# Mutating a minibinder against an Erwinia TauD/TfdA-like protein

A leucine in a target loop, surrounded by binder side chains, is the landmark of this site. The target is a TauD/TfdA-like domain-containing protein from Erwinia, possibly just one domain of it. Every structure and binding effect here is computed, not measured.

Target sequence: MKNALISTGYVYINDIRTEDEFLSVVQDVGKIVPQYDNQLVWSIKAEKRFENTYHSKNNKELMPHTECYEYNSLPPRYLALWCKEPGNEGEGFTWLSNLMPFFDMIPAGKKKELENIPLRYFSTAGLQEENIGKEAWHPFLSYAPDGTPLVRFSYTCMDYSALADFSDLRDELMTFINANAIKIAWKKNALLIWDNFRLVHSRSGYSNYNRELRRVWLVED

Starting minibinder: MSKKQKLIKELIEFLEELLKENPDYFVRLRAGGKIINIGDTFSIPLPDADIGEVVFFKKGEGDSYIIEFDVTEENVKKAKKLLKKIFNS

Predicted starting complex, target first:
Amino acid sequence: MKNALISTGYVYINDIRTEDEFLSVVQDVGKIVPQYDNQLVWSIKAEKRFENTYHSKNNKELMPHTECYEYNSLPPRYLALWCKEPGNEGEGFTWLSNLMPFFDMIPAGKKKELENIPLRYFSTAGLQEENIGKEAWHPFLSYAPDGTPLVRFSYTCMDYSALADFSDLRDELMTFINANAIKIAWKKNALLIWDNFRLVHSRSGYSNYNRELRRVWLVED
Amino acid sequence: MSKKQKLIKELIEFLEELLKENPDYFVRLRAGGKIINIGDTFSIPLPDADIGEVVFFKKGEGDSYIIEFDVTEENVKKAKKLLKKIFNS
């Protein structure tokens, strides 16, 4: 399991039949940390009343991103999703794309720019407690204290304007992400774990409101 | 002063009082392309802006939070109420 996470950045495991099994498996990978409202396990299930507001509570497409790009602290190293209910076949896919090889395809000067120029990352923000936003300033390619490289990415919630030719860069990134995307078609009791420092994720839309995934955030011990 | 400048002034005065009561916070107002660090002396003209943003965090390694709103009497009132609740929690 850890060897697959190192080599490809993700692992897909079948026949995880209970939440206790889910938590047992992911605790071998890392330490579970709180998410929203201090919850260790977050339910990703659409509700009709949230159709136009919360991403984890609606059934709409999610554009490619890394998790927690708007936090000042390190993002979680790994994300895990456990499929309690897969929904309908042919919809609700999760897509993963390793963004690290992109940095081998660009000029060294451009890579240095991405390592050194802080960009603004933000969430949506409003005037209600549940809609308070965050913002953070990070280079696109940065390094954890132990030297491990990580990217922070959001197609919609990242301000590229500090970079030269930023409109071209955003298009190049999306082309790369789409060309290298790995499709995950969910089955009941499947578990997906991926490296949030390397892999961008997205979700296609779906119609079945019974679809439910459960998420944990993992940090390294 | 315009109506929106008066609302921005009201908000700045509120934020100064809020910061005084909560000195472990850092607070910034952004409006009309201008950035005001609450608690600093400044001589810039008050912003005349349609949209305001308040950025805040506790000093240390916490996250930076942001609220964003159209500069209206109703929204300034809502922002003040929300921020007072957050800072006092």

That leucine is target Leu127. Nearby, the binder's fourth strand pairs with the target strand carrying Gly133, Lys134 and Glu135. Each trial mutates the best binder so far, the incumbent, and is compared with it.

## Trial 1: Arg30 to Tyr, Glu68 to Lys

Will the target be bound less tightly after Arg30 to Tyr and Glu68 to Lys?

Prediction: No, more tightly. In strand 1, Arg30 forms a salt bridge with target Glu135 but sits near the like charge of target Arg120. Tyrosine lies against that arginine and hydrogen-bonds to the glutamate, plausibly relieving repulsion. In strand 4, Lys68 keeps the contact with target Ala125 and adds a backbone hydrogen bond to target Gly126. Either mutation could be responsible, and both enter the incumbent.

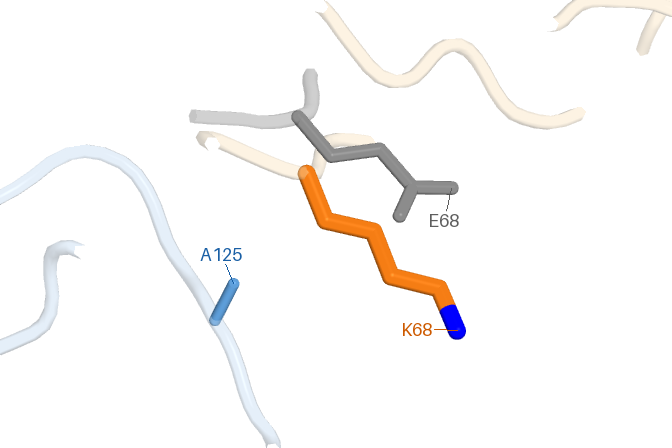
Glu68 to Lys beside target Ala125, with the old side chain gray, the new one orange and target residues blue. Each close-up shows one of several predicted models, with close polar atoms joined by dashes; a bond that most other predictions lack is treated as absent in the text.

## Trial 2: Phe56 to Tyr, Ser64 to Ala

Do Phe56 to Tyr and Ser64 to Ala make this a weaker binder?

Prediction: Yes, much weaker. Phe56, in strand 3, grazes target Ile132, while tyrosine makes no lasting contact. In strand 4, position 64 loses its hydrogen bond to target Asn72 and its backbone pairing with target Glu135. This trial alone cannot apportion the blame.

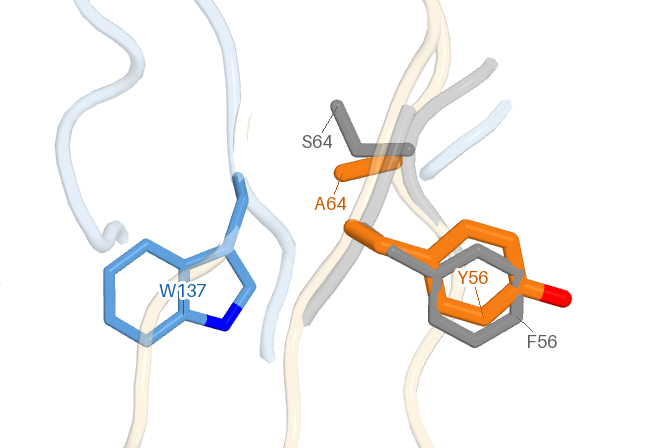
Ser64 to Ala and Phe56 to Tyr with target Trp137, the old binder overlaid on the new pose.

## Trial 3: Phe69 to Leu

Sort Phe69 to Leu into one of three bins: stronger binder, weaker binder or no change.

Prediction: Much weaker binder. Phe69, in strand 4, rests against target Leu127, and the variant has no reliable docked position. Leucine is also hydrophobic, so the ring's size and shape probably matter.

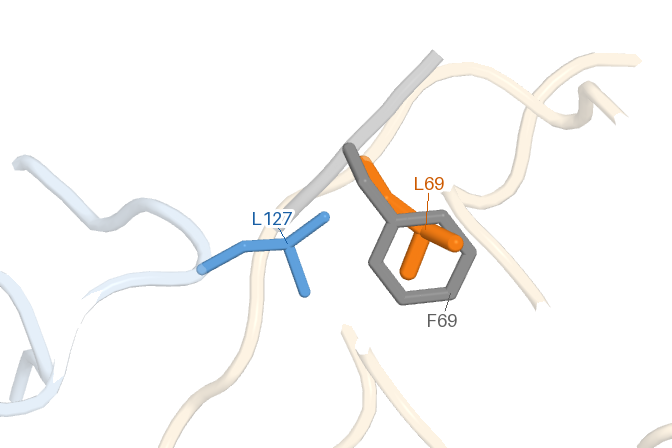
Phe69 to Leu near target Leu127, overlaid on the incumbent's pose.

## Trial 4: Asp63 to Gly

How does Asp63 to Gly change binding?

Prediction: It erodes binding severely. The loop residue Asp63 forms a salt bridge with target Lys134 and a hydrogen bond to the backbone of target Asn72. Glycine supplies neither, and binder Gly62 and Lys68 lose backbone bonds too, suggesting that the aspartate anchors this stretch.

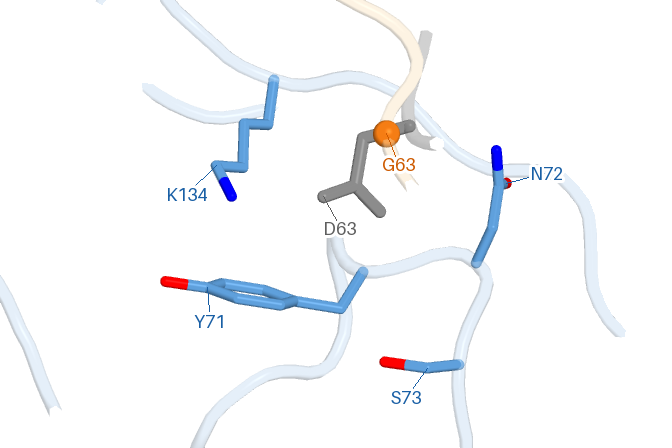
Asp63 to Gly among target Tyr71, Asn72, Ser73 and Lys134.

## Trial 5: Arg28 to Leu, Ile66 to Thr

Is binding enhanced by Arg28 to Leu with Ile66 to Thr?

Prediction: No, greatly diminished. Leucine removes strand 1's salt bridge to target Glu135. Thr66, in strand 4, keeps isoleucine's contacts with target Gly133 and Lys134, but the pose shifts. Both the lost charge and the smaller, more polar threonine may contribute.

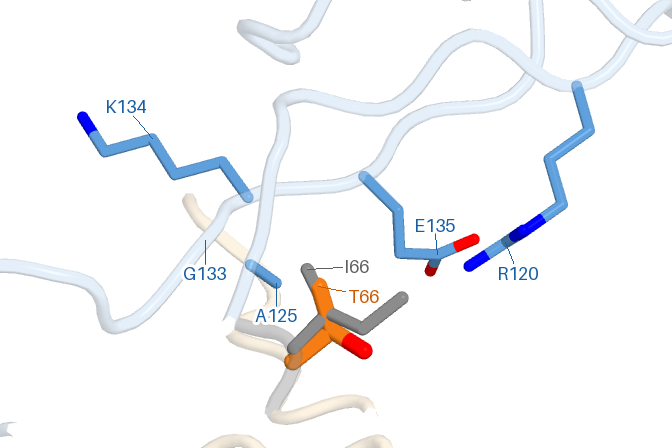
Ile66 to Thr near target Ala125, Gly133 and Lys134.

## Trial 6: Ile66 to His

Will the target be bound less tightly after Ile66 to His?

Prediction: Yes, less tightly. Histidine keeps the old contacts, reaches target Ala125 and adds hydrogen bonds to the backbone of target Ser123 and Lys134. However, binder Ile67 slips from target Leu127 to Ile132, and binder Lys68 loses its backbone bond. The new bonds may not repay burying a polar ring.

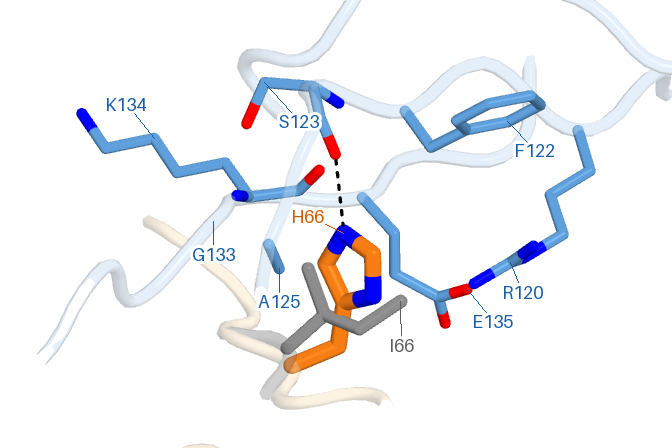
Ile66 to His near target Ser123, Ala125, Gly133 and Lys134.

## Trial 7: Ala79 to Phe

Does Ala79 to Phe make this a weaker binder?

Prediction: Yes, far weaker. Ala79, in helix 2, just brushes target Leu127, and with phenylalanine no dependable pose emerges. There is probably no room for a ring.

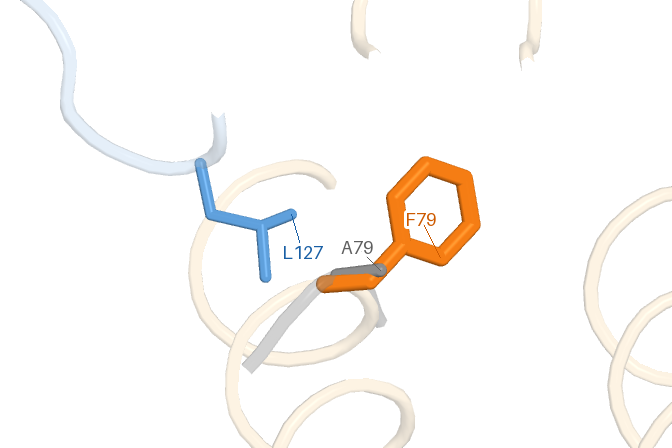
Ala79 to Phe near target Leu127, overlaid on the incumbent's pose.

## Trial 8: Phe69 to Ile, Leu82 to Ile

Which bin fits Phe69 to Ile with Leu82 to Ile: stronger, weaker or no change?

Prediction: Much weaker. Both original residues touch target Leu127, Leu82 from helix 2, and the variant cannot be placed with confidence. Given trial 3, losing the ring could suffice, so the effect of Ile82 remains unknown.

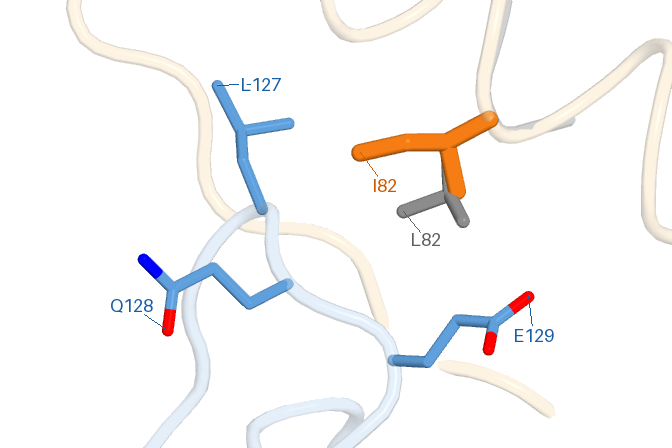
Leu82 to Ile near target Leu127, Gln128 and Glu129, overlaid on the incumbent's pose.

## Trial 9: Val55 to His, Ile67 to Asn

Briefly, how do Val55 to His and Ile67 to Asn change binding?

Prediction: They erode it sharply. Val55, in strand 3, lies against target Glu135, and Ile67, in strand 4, against target Leu127. Docking becomes uncertain, perhaps because polar groups replace two nonpolar surfaces.

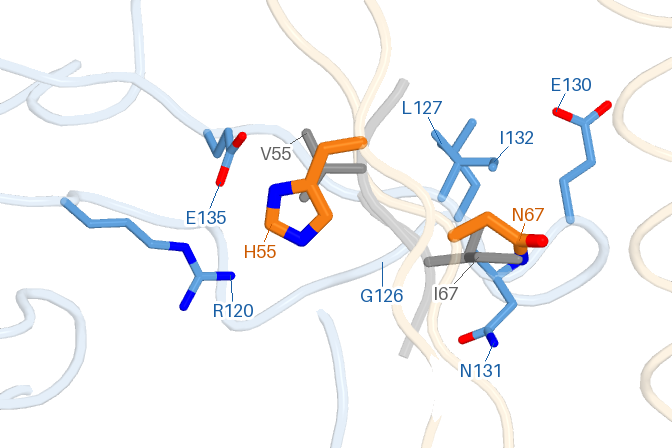
Ile67 to Asn and Val55 to His near target Leu127, Ile132 and Glu135.

## Trial 10: Val55 to Tyr, Ser64 to Lys

Is binding enhanced by Val55 to Tyr with Ser64 to Lys?

Prediction: No, greatly diminished. Both original residues are small and meet target Glu135. Lysine might seem to complement that charge, but no convincing pose results. Either larger side chain could crowd the interface.

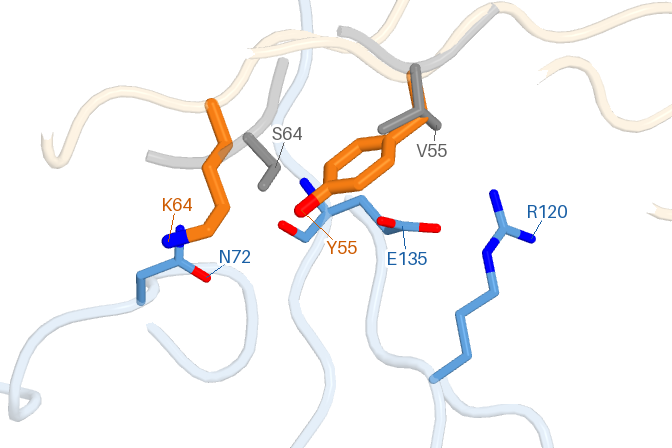
Ser64 to Lys and Val55 to Tyr near target Asn72, Arg120 and Glu135, overlaid on the incumbent's pose.

## Trial 11: Glu53 to Val, Asp63 to Ser

Will the target be bound less tightly after Glu53 to Val and Asp63 to Ser?

Prediction: Yes, far less tightly. Glu53, in strand 3, pairs with target Arg120, as Asp63 does with target Lys134. Neutral replacements can form neither salt bridge, which may explain why the variant finds no settled position.

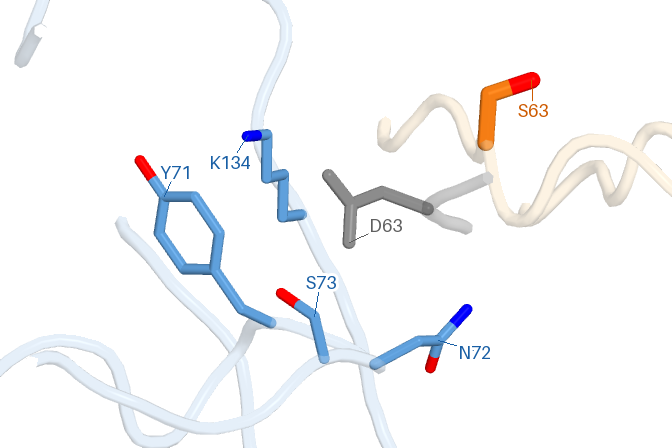
Asp63 to Ser near target Asn72 and Lys134, overlaid on the incumbent's pose.

## Trial 12: Ile67 to Glu

Does Ile67 to Glu make this a weaker binder?

Prediction: Yes, much weaker. A charge replaces the hydrophobic contact with target Leu127, and no trustworthy pose remains. Together with trial 9, this suggests that the position needs a nonpolar side chain.

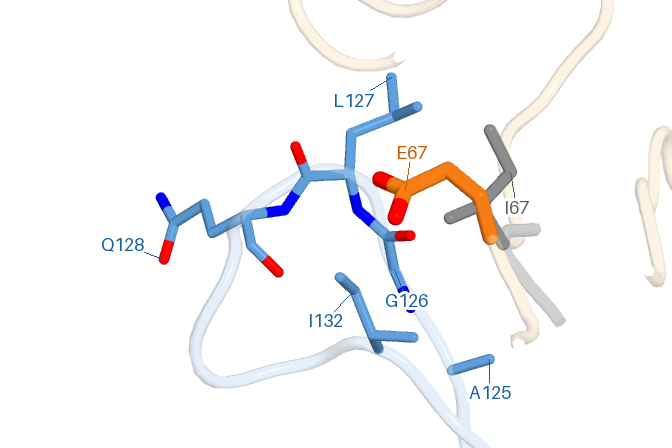
Ile67 to Glu near target Leu127 and Ile132, overlaid on the incumbent's pose.

## Trial 13: Ile35 to Glu, Ser64 to Trp

Sort Ile35 to Glu with Ser64 to Trp: stronger binder, weaker binder or no change?

Prediction: Weaker binder. Position 35, in strand 2, has no persistent target contact before or after. Trp64 keeps the backbone pairing with target Glu135 but loses the hydrogen bond to target Asn72. Its bulk, or an indirect effect of Glu35, could be the cause.

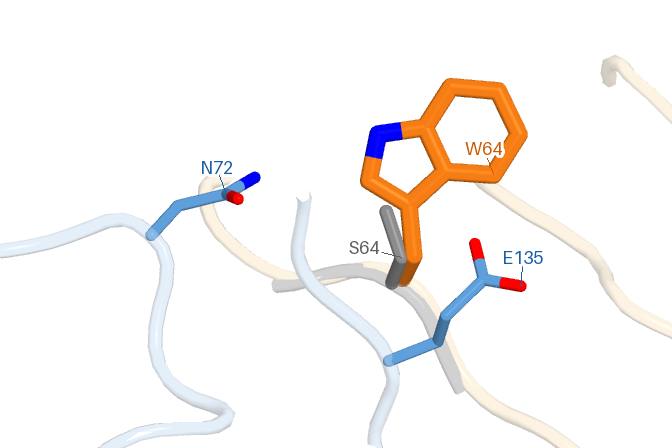
Ser64 to Trp beside target Asn72 and Glu135.

## Trial 14: Ser64 to Ala

How does Ser64 to Ala alone change binding?

Prediction: It leaves binding about as is. The backbone pairing with target Glu135 survives, and the lost hydrogen bond to target Asn72 appears dispensable. That points to Phe56 to Tyr, alone or in combination, as the problem in trial 2. The incumbent keeps serine.

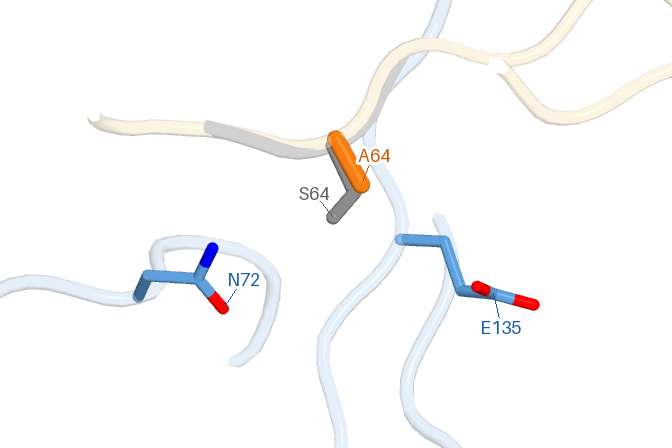
Ser64 to Ala beside target Asn72 and Glu135.

## Trial 15: Glu53 to Gln

Is binding enhanced by the Glu53 to Gln variant?

Prediction: No, diminished. The salt bridge with target Arg120 becomes a neutral hydrogen bond. Small gains elsewhere, at target Tyr71 and Glu129, do not compensate. Because the two side chains are similar in shape, the charge probably matters.

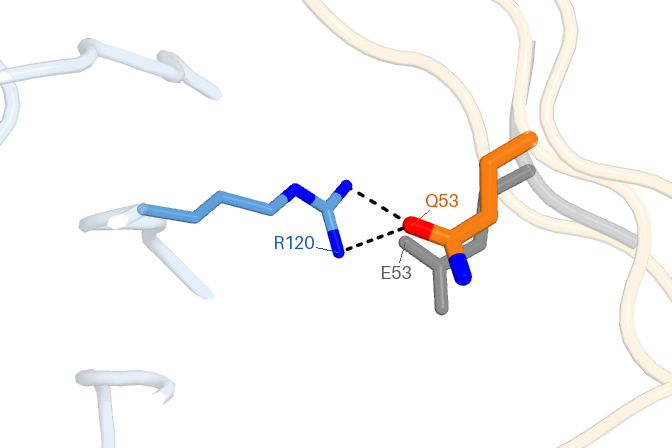
Glu53 to Gln beside target Arg120.

## Trial 16: Arg28 to His, Ala79 to Lys

Will the target be bound less tightly after Arg28 to His and Ala79 to Lys?

Prediction: Yes, far less tightly. The variant does not dock reliably. Histidine, shorter and mostly neutral, is a poor substitute in the salt bridge to target Glu135, while lysine brings bulk and charge near target Leu127. Either could be enough.

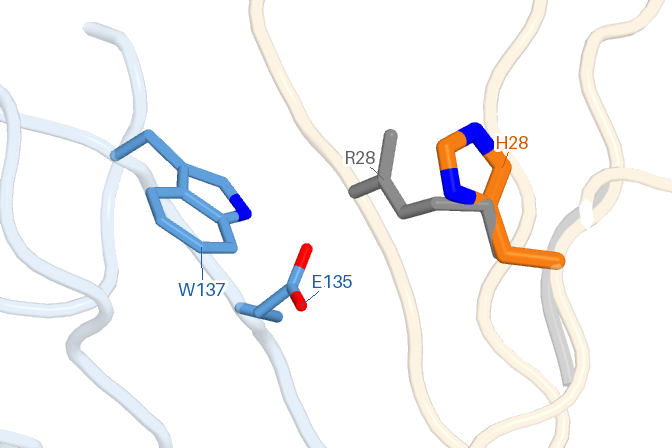
Arg28 to His near target Glu135 and Trp137, overlaid on the incumbent's pose.

## Trial 17: Ile66 to Leu

Does Ile66 to Leu make this a weaker binder?

Prediction: No, a stronger one. Leucine retains the backbone bond to target Gly133 and the contacts with Gly133 and Lys134, and extends to target Ala125. Binder Tyr30 also gains contact with target Trp137. Histidine reached Ala125 too, so the advantage likely lies in filling this space with a nonpolar group. This variant becomes the incumbent.

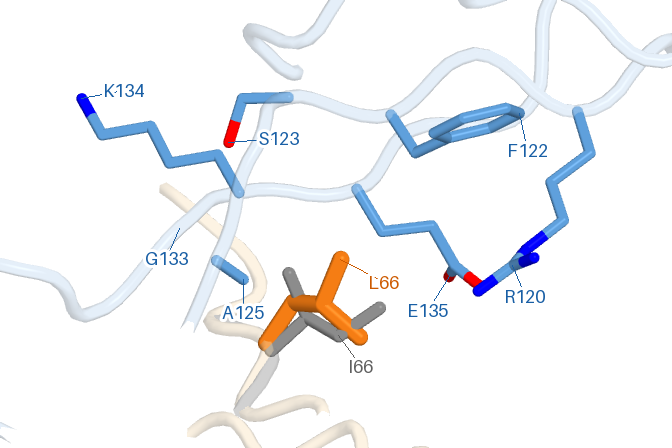
Ile66 to Leu near target Ala125, Gly133 and Lys134.

## Trial 18: Tyr30 to Arg, Lys80 to Met

Which bin fits Tyr30 to Arg with Lys80 to Met: stronger, weaker or no change?

Prediction: Much weaker. Tyr30 touches target Arg120, Glu135 and Trp137, hydrogen-bonding to the last two. Arginine bridges to Glu135 but restores the like-charge encounter with Arg120, and binder Arg28 loses its own salt bridge. Position 80, in helix 2, has no stable target contact either way, so Arg30 is the likelier cause, though it is not tested alone.

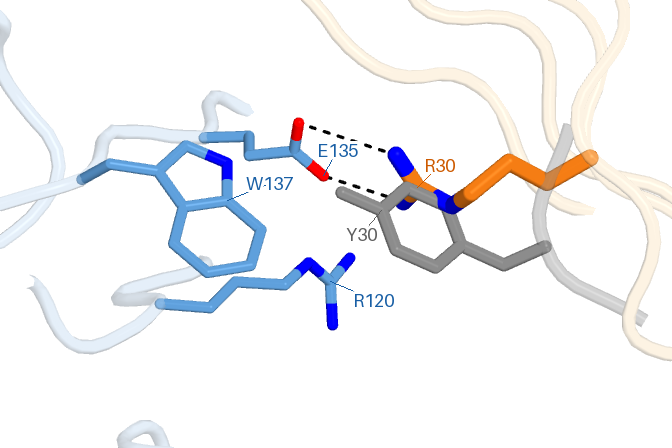
Tyr30 to Arg among target Arg120, Glu135 and Trp137.

## What the target wants

The best design overall comes from trial 17 and carries Arg30 to Tyr, Ile66 to Leu and Glu68 to Lys. It is predicted to bind far better than the starting design, with a confidently modelled interface.

Final minibinder: MSKKQKLIKELIEFLEELLKENPDYFVRLYAGGKIINIGDTFSIPLPDADIGEVVFFKKGEGDSYLIKFDVTEENVKKAKKLLKKIFNS

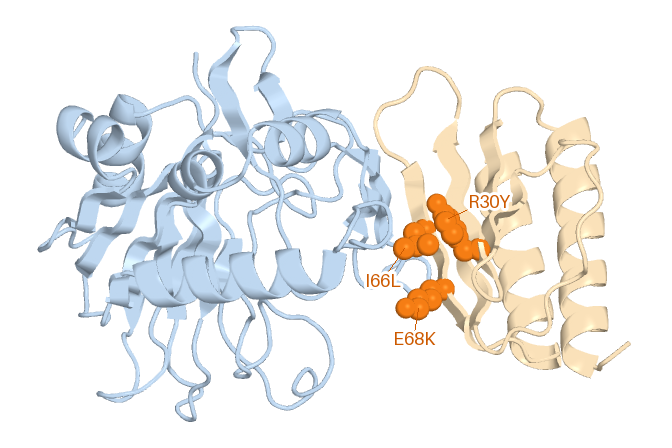
The final complex, with the target pale blue, the binder pale orange and side chains that differ from the start as orange spheres.

The predictions favor a binder strand that pairs with target Gly133 and Glu135 through positions 66 and 64. Leucine is the best residue tried at 66, while serine or alanine serves at 64. Around target Leu127, they favor a hydrophobic cluster of binder Ile67, Phe69 and Leu82, with a small residue at 79.

They also favor matched charges: binder Glu53 with target Arg120, binder Asp63 with target Lys134 and, on less direct evidence, binder Arg28 with target Glu135. Tyrosine at 30 appears to suit the mixed charged and aromatic surface of target Arg120, Glu135 and Trp137.

The predictions argue against polar residues at 66 or 67, losing the ring at 69, bulk at 79 and neutralizing 53 or 63. Paired mutations also cast doubt on arginine at 30, tyrosine at 56 and large side chains at 55 or 64.